Student: The target is 4a-hydroxytetrahydrobiopterin dehydratase from unclassified Nitrosomonadales.

Target sequence: MKLNDKDINSALLDLDGWVIDGSRIKKIIPMYNWKGVMMLANAIGHIAERAWHHPDILLSFSSITVFLSTHDVGGISQKDIALAKKIDDLINWDPSKDDGSLEGNPLGSEHRYIAK

Starting binder: GKPPLSIKLLRQTKNSALVSVRVGDRSKEVDVTLSKIERLLGENALTNKIRMEIAKEMRKMGVVIKSADITDDASGKKKIISYDTDNGEASVTV

Modelled complex:
Amino acid sequence: MKLNDKDINSALLDLDGWVIDGSRIKKIIPMYNWKGVMMLANAIGHIAERAWHHPDILLSFSSITVFLSTHDVGGISQKDIALAKKIDDLINWDPSKDDGSLEGNPLGSEHRYIAK
Amino acid sequence: GKPPLSIKLLRQTKNSALVSVRVGDRSKEVDVTLSKIERLLGENALTNKIRMEIAKEMRKMGVVIKSADITDDASGKKKIISYDTDNGEASVTV
């Protein structure tokens, strides 16, 4: 079911950096390097395939842009909001803040790939 | 009931805004600035970020947000950010 603008604007309050872009929502993810762009694109692809809901993805040298919409309703649906949340969870996971078993990326930009 | 909620725009530039959020006797200023990459999101980038940052501060102050919206003002030149909350309705024009 297609969401109206009020419902979309309310849902975006719980997402990180997604904006309405016409009949789609989009997020631009800054990246430190091309290998990170390619790795994140594959991870998003995995999530999209598991969800059976697929974004358009624009890969740039130092960023990745994700667009979500639901073609059969001609706009934005709850599917788009749900997948955007999963993408945010992927990006915002900081292993070093869990139970200490994982340290996360070493300090220094050459090892990090998602720019915050 | 709940203490009254109000929002006031104190200052705005092309890529930044300063907004005051008041809940009863408590108030906080929220400073919103677009990064270089955020500016690429389009002409509504600042308005969207203001909406998000106000909502974050309202929630920190204990406000429960039922819904939020962005609409055009009567002239079509400015945007109205509005919230429906347990503390009542509040809006700000940007």

Tutor: The structures and effects on binding are a model's predictions, presumably reasonable, but none is measured.

Student: What happens with phenylalanine in place of the binder's Asn48?

Tutor: It is predicted to bind far worse. Asn48, on the second helix, rests against target Val19. A ring might seem to suit that nonpolar neighbor, but the variant cannot be placed reliably, so the cause is unclear.

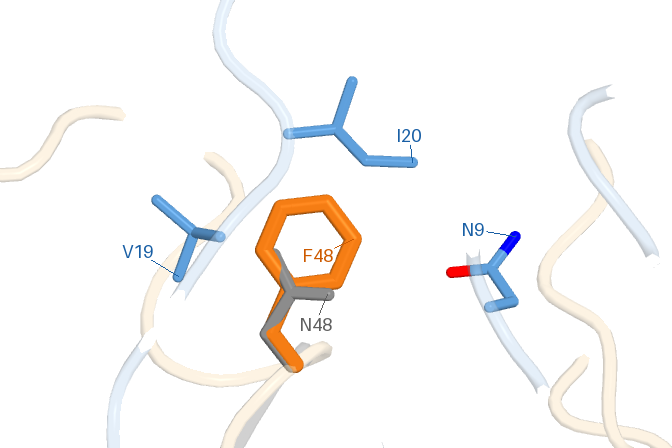
Phenylalanine in place of Asn48, overlaid on the earlier pose near target Asn9, Val19 and Ile20, with the old side chain gray, the new one orange and target residues blue. Here and below, any dashes link polar atoms that lie close in one sampled model; a bond that most other predictions lack is treated as absent in the text.

Student: And tyrosine in place of Leu41, phenylalanine in place of Arg59 and asparagine in place of Ile70?

Tutor: The predicted effect is strongly negative. Binder Leu41 lies against target Val19, Lys26 and Ile28, Arg59 forms a salt bridge with target Asp14, and Ile70 grazes target Asn9. Phenylalanine cannot keep that charge pairing, but with the new pose uncertain, no single substitution can be blamed.

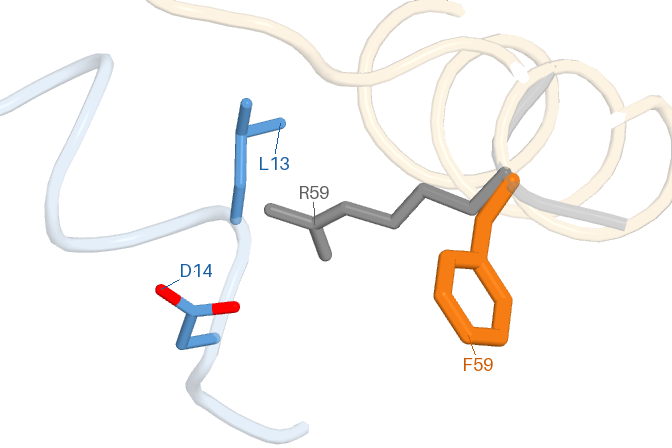
Phenylalanine in place of Arg59, overlaid on the earlier pose beside target Leu13 and Asp14.

Student: What about glutamate in place of Leu40, glycine in place of Arg59 and valine in place of Ile70?

Tutor: This is predicted to be very damaging, with no dependable pose. Binder Leu40 only brushes target Lys26 and Ile28, and Ile70 is similarly marginal. Glycine removes the bridge to target Asp14 and may loosen the second helix, a plausible but unisolated cause.

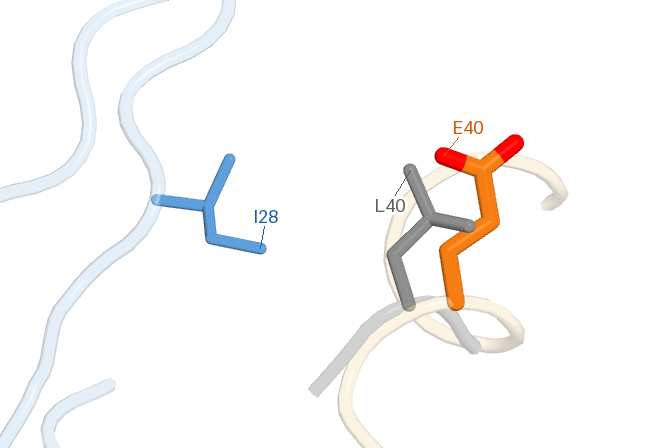
Glutamate in place of Leu40, overlaid on the earlier pose near target Ile28.

Student: Suppose we put glutamine in place of Arg59, aspartate in place of Ala68 and phenylalanine in place of Asp69?

Tutor: That variant is predicted to bind much worse, and its placement is unresolved. On the binder's fourth strand, Ala68 touches target Leu13 and makes a backbone hydrogen bond to target Ser10, while Asp69 meets target Lys6 and hydrogen-bonds to target Asn9. The substitutions could disturb these contacts as well as the salt bridge.

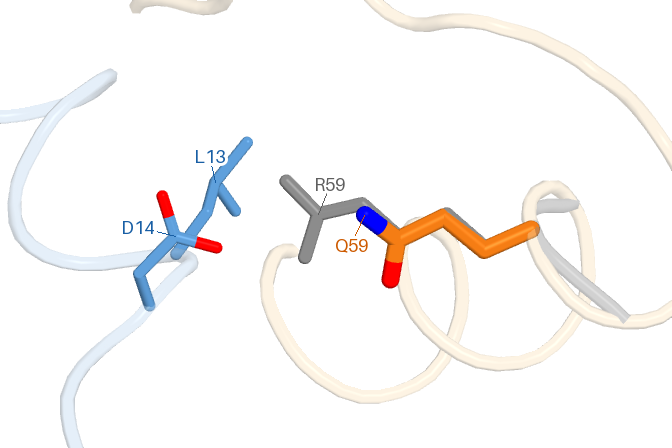
Glutamine in place of Arg59, overlaid on the earlier pose beside target Leu13 and Asp14.

Student: How about valine in place of Leu40, tyrosine in place of Asn48 and isoleucine in place of Ala55?

Tutor: The predicted effect is sharply negative. Binder Ala55 sits against target Leu13, and Asn48 against target Val19. Larger side chains might crowd the second helix there, though no trustworthy pose emerges to show it.

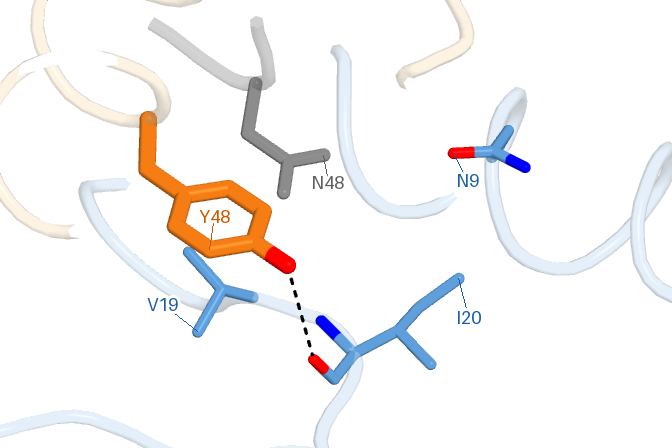
Tyrosine in place of Asn48, with target Asn9, Val19 and Ile20.

Student: What does tyrosine in place of Arg51 do?

Tutor: It is predicted to bind far better, and becomes the working design. Like arginine, this second-helix tyrosine contacts target Asn9 and Leu13 and hydrogen-bonds to the backbone of Asn9. Binder Ile70 also settles against that asparagine. The contacts change little, so I infer that an uncharged side chain suits the surface around target Leu13 better.

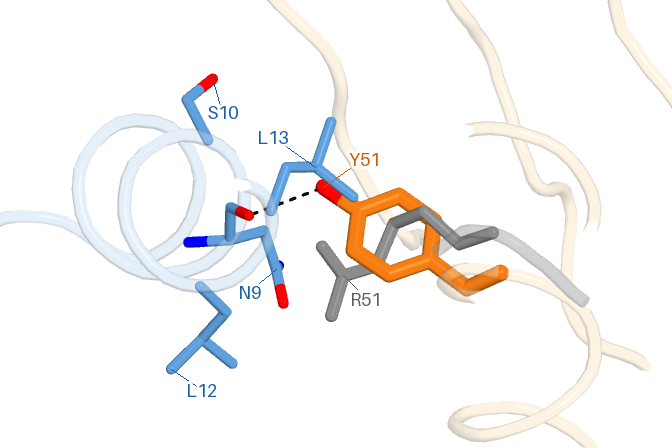
Tyrosine in place of Arg51, with target Asn9, Ser10, Leu12 and Leu13.

Student: And arginine in place of Met52?

Tutor: This is predicted to bind worse. Binder Met52 nestles against target Leu12 and Leu13, whereas arginine meets target Gly17 instead. Binder Arg59 also loses a hydrogen bond it has in the working design, to the backbone of target Leu13. Uncovering the leucines may account for the cost.

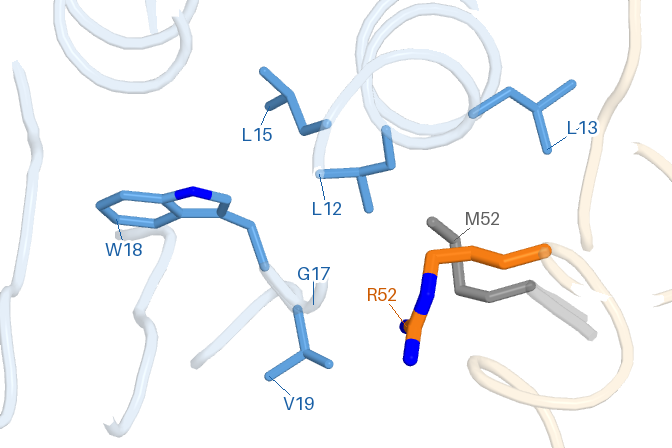
Arginine in place of Met52, with target Leu12, Leu13 and Gly17.

Student: What about lysine in place of Leu40?

Tutor: It is predicted to be tolerated, with no real gain, so leucine stays. Either side chain only skims target Lys26 and Ile28 from the binder's first helix. At this margin, a charge can probably remain in water.

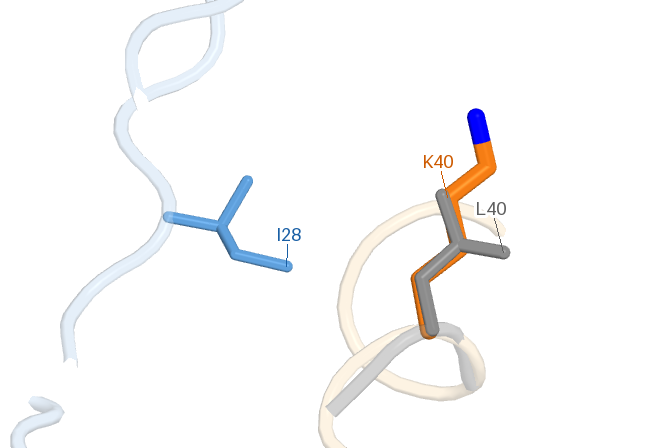
Lysine in place of Leu40, near target Ile28.

Student: How does tyrosine in place of Arg59 fare?

Tutor: The predicted effect is strongly negative. Arginine pairs with target Asp14 and hydrogen-bonds to the backbone of target Leu13. With tyrosine, the binder adopts a different pose, where the ring meets target Asn9, Leu12, Leu13 and Val19 and bonds to the backbone of target Ile20. These contacts apparently cannot compensate, suggesting that arginine helps hold the original arrangement.

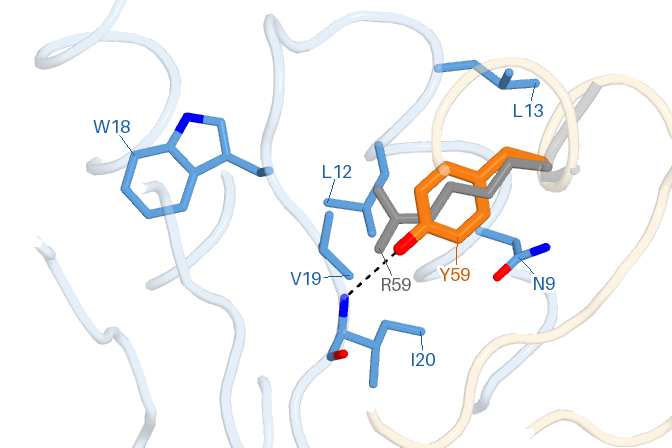
Tyrosine in place of Arg59, with the old binder overlaid on the new pose near target Asn9, Leu12, Leu13, Val19 and Ile20.

Student: And leucine in place of Ile37, tyrosine in place of Ala55 and asparagine in place of Ile70?

Tutor: Together they are predicted to be very damaging. Binder Ile37 leans on target Ile28 and Pro30, Ala55 on target Leu13, and Ile70 on target Asn9. Tyrosine may be too large for alanine's space, but the model finds no convincing pose, and the other substitutions could matter too.

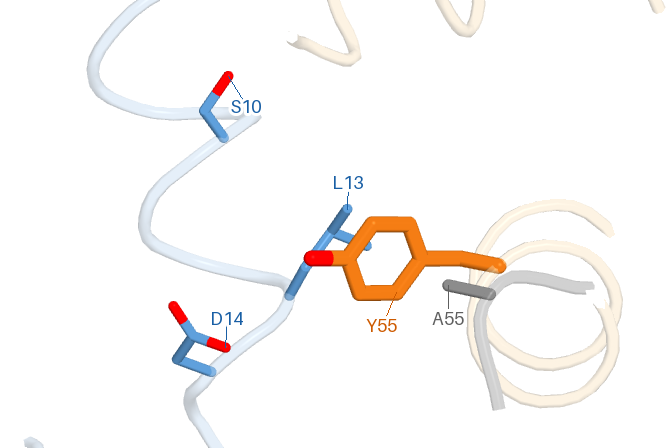
Tyrosine in place of Ala55, overlaid on the earlier pose near target Ser10, Leu13 and Asp14.

Student: What about phenylalanine in place of Asn48, methionine in place of Tyr51 and arginine in place of Met52?

Tutor: This variant is predicted to bind far better, and becomes the working design. Binder Phe48 reaches target Leu12 and Ile20 as well as Val19. Met51 gives up tyrosine's hydrogen bond but adds target Leu12 to its contacts with Asn9 and Leu13. Arg52 moves off the leucines to target Gly17. Elsewhere, binder Leu41 gains target Lys27, while Arg59 loses its backbone bond to target Leu13.

Student: Why would Phe48 and Arg52 fit here, after faring poorly alone?

Tutor: Their neighbors differ. Phe48 and Met51 may cover the nonpolar surface that Met52 leaves, and flexible methionine may make room for the ring. That is an inference, and the gain belongs to the combination.

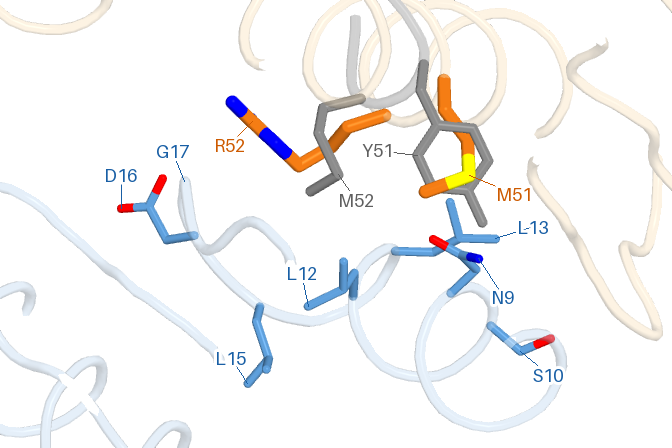
Arginine in place of Met52 and methionine in place of Tyr51, with target Asn9, Leu12, Leu13 and Gly17.

Student: What follows from alanine in place of Ile37, histidine in place of Leu41 and valine in place of Ile65?

Tutor: The binder is predicted to bind much worse. Its Ala37 keeps target Pro30 but loses Ile28, and Val65, in a loop, scarcely reaches target Leu13, which isoleucine rests against. His41 hydrogen-bonds with target Lys26 and Ile28 but loses Lys27, and binder Met51 leaves target Leu12. The new bonds seem not to repay the thinner nonpolar packing.

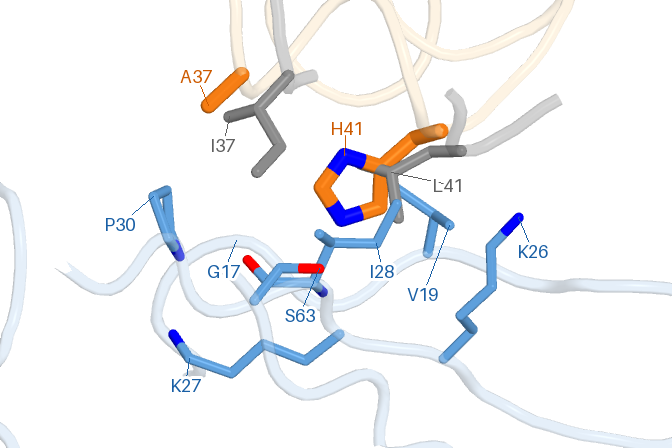
Histidine in place of Leu41 and alanine in place of Ile37, with target Val19, Lys26, Lys27, Ile28 and Pro30.

Student: And aspartate in place of Leu41 alone?

Tutor: It is predicted to be highly damaging. Aspartate keeps target Val19 and makes a backbone hydrogen bond with target Lys26, but loses Lys27 and Ile28. Binder Met51 again leaves target Leu12. Despite the nearby lysines, this part of the target strand appears to favor a hydrophobic partner.

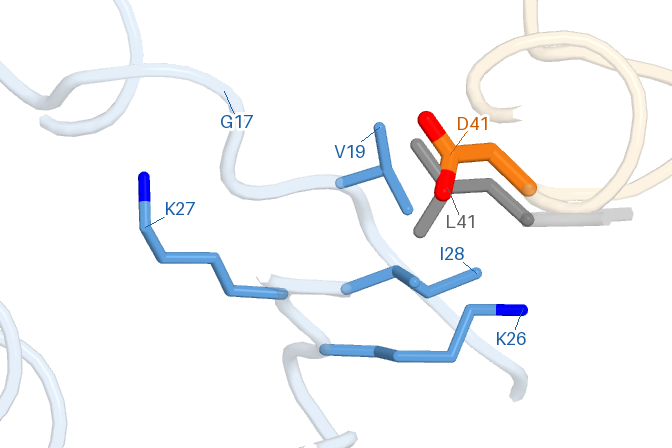
Aspartate in place of Leu41, with target Val19, Lys26, Lys27 and Ile28.

Student: What about valine in place of Arg52, lysine in place of Ala68 and alanine in place of Asp69?

Tutor: The predicted effect is very negative, with no reliable placement. Binder Arg52 touches target Gly17, which valine may not reach. Lysine brings bulk and charge toward target Leu13, and alanine lacks the side chain for aspartate's interactions around target Lys6 and Asn9. Any of these could contribute.

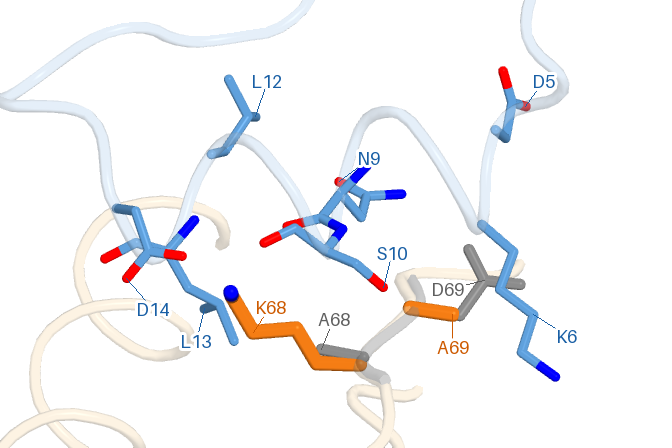
Lysine in place of Ala68 and alanine in place of Asp69, overlaid on the earlier pose near target Lys6, Asn9, Ser10 and Leu13.

Student: How about glutamine in place of Leu40?

Tutor: It is predicted to bind about as well, and the working design is unchanged. Leucine now rests on target Ile28, while glutamine just brushes target Lys26 and Ile28. As with lysine, this suggests the position contributes little.

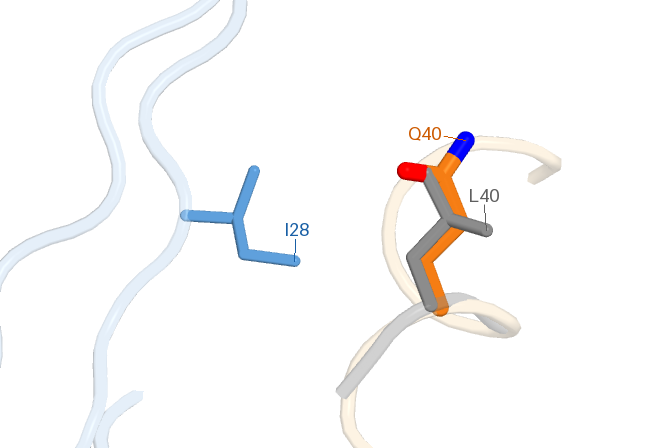
Glutamine in place of Leu40, near target Ile28.

Student: And alanine in place of Phe48, histidine in place of Arg59 and glutamate in place of Ala68?

Tutor: That is predicted to bind far worse. It removes the ring covering target Leu12, Val19 and Ile20, replaces the partner of target Asp14, and puts a charge beside target Leu13. The pose is too uncertain to separate these effects.

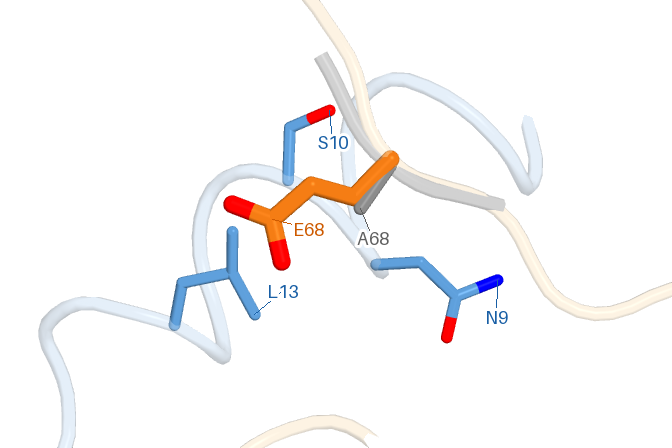
Glutamate in place of Ala68, overlaid on the earlier pose near target Asn9, Ser10 and Leu13.

Student: What happens with arginine in place of Met51?

Tutor: Restoring the starting residue is predicted to be severely damaging, and the binder no longer docks convincingly. Methionine lies against target Asn9, Leu12 and Leu13, where a charge is probably unwelcome. The variant with Phe48 alone also has Arg51, which may explain its poor showing.

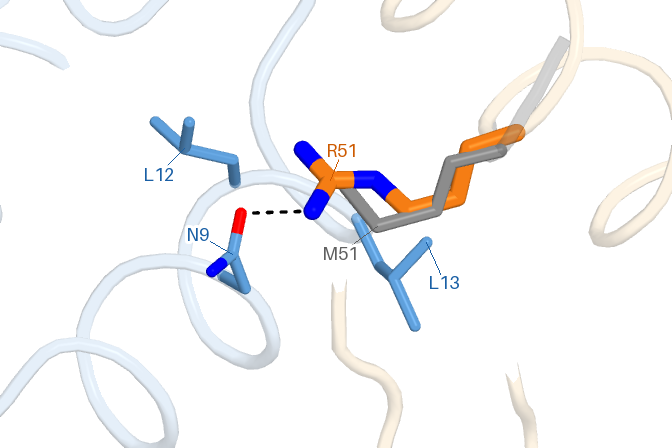
Arginine in place of Met51, with target Asn9, Leu12 and Leu13.

Student: What about phenylalanine in place of Met51, tyrosine in place of Arg52 and glutamate in place of Asp69?

Tutor: The predicted effect is strongly negative, and the pose is unsettled. Rings replacing the binder's contacts with target Leu12, Leu13 and Gly17 may crowd its Phe48, while longer glutamate may miss the bond to target Asn9. Tyr51 is favorable in another setting, so rings are not excluded at that position.

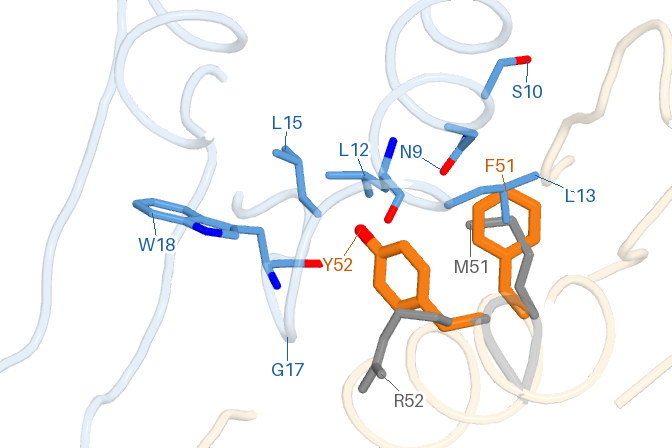
Tyrosine in place of Arg52 and phenylalanine in place of Met51, overlaid on the earlier pose near target Asn9, Leu12, Leu13 and Gly17.

Student: Which design is best overall?

Tutor: The one carrying Phe48, Met51 and Arg52. It is predicted to bind far better than the start, with a confidently modelled interface.

Final binder: GKPPLSIKLLRQTKNSALVSVRVGDRSKEVDVTLSKIERLLGENALTFKIMREIAKEMRKMGVVIKSADITDDASGKKKIISYDTDNGEASVTV

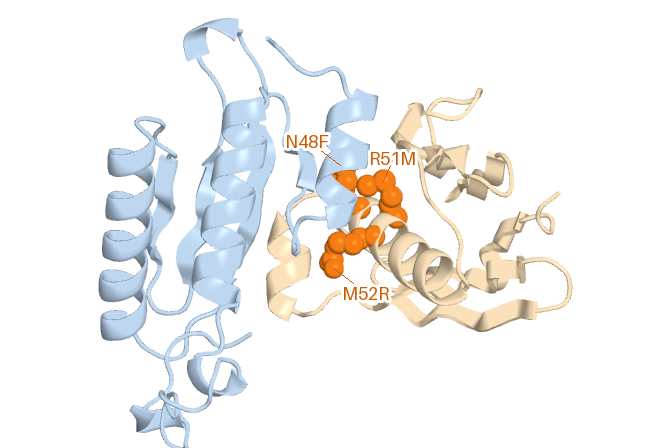
The whole final complex, with the target pale blue, the binder pale orange and side chains that differ from the start as orange spheres.

Student: So what does this target want from a binder?

Tutor: The predictions favor hydrophobic cover over target Leu12, Leu13, Val19, Ile20 and Ile28. Binder Phe48 and Met51 supply it together, in the company of Arg52, while Leu41 and Ile37 cover the target strand from Lys26 to Pro30. They also favor keeping binder Arg59 opposite target Asp14.

Small binder residues at 55 and 68 beside target Leu13, Ile65 against that same leucine, and Asp69 near target Lys6 and Asn9 seem worth retaining, though the evidence comes only from combined substitutions. Binder position 40 accepts lysine or glutamine.

The predictions argue against arginine at binder position 51, aspartate at 41, tyrosine at 59, and trading nonpolar packing for extra hydrogen bonds. They favor choosing positions 48, 51 and 52 as a group, since a side chain that is damaging alone can fit once its neighbors change.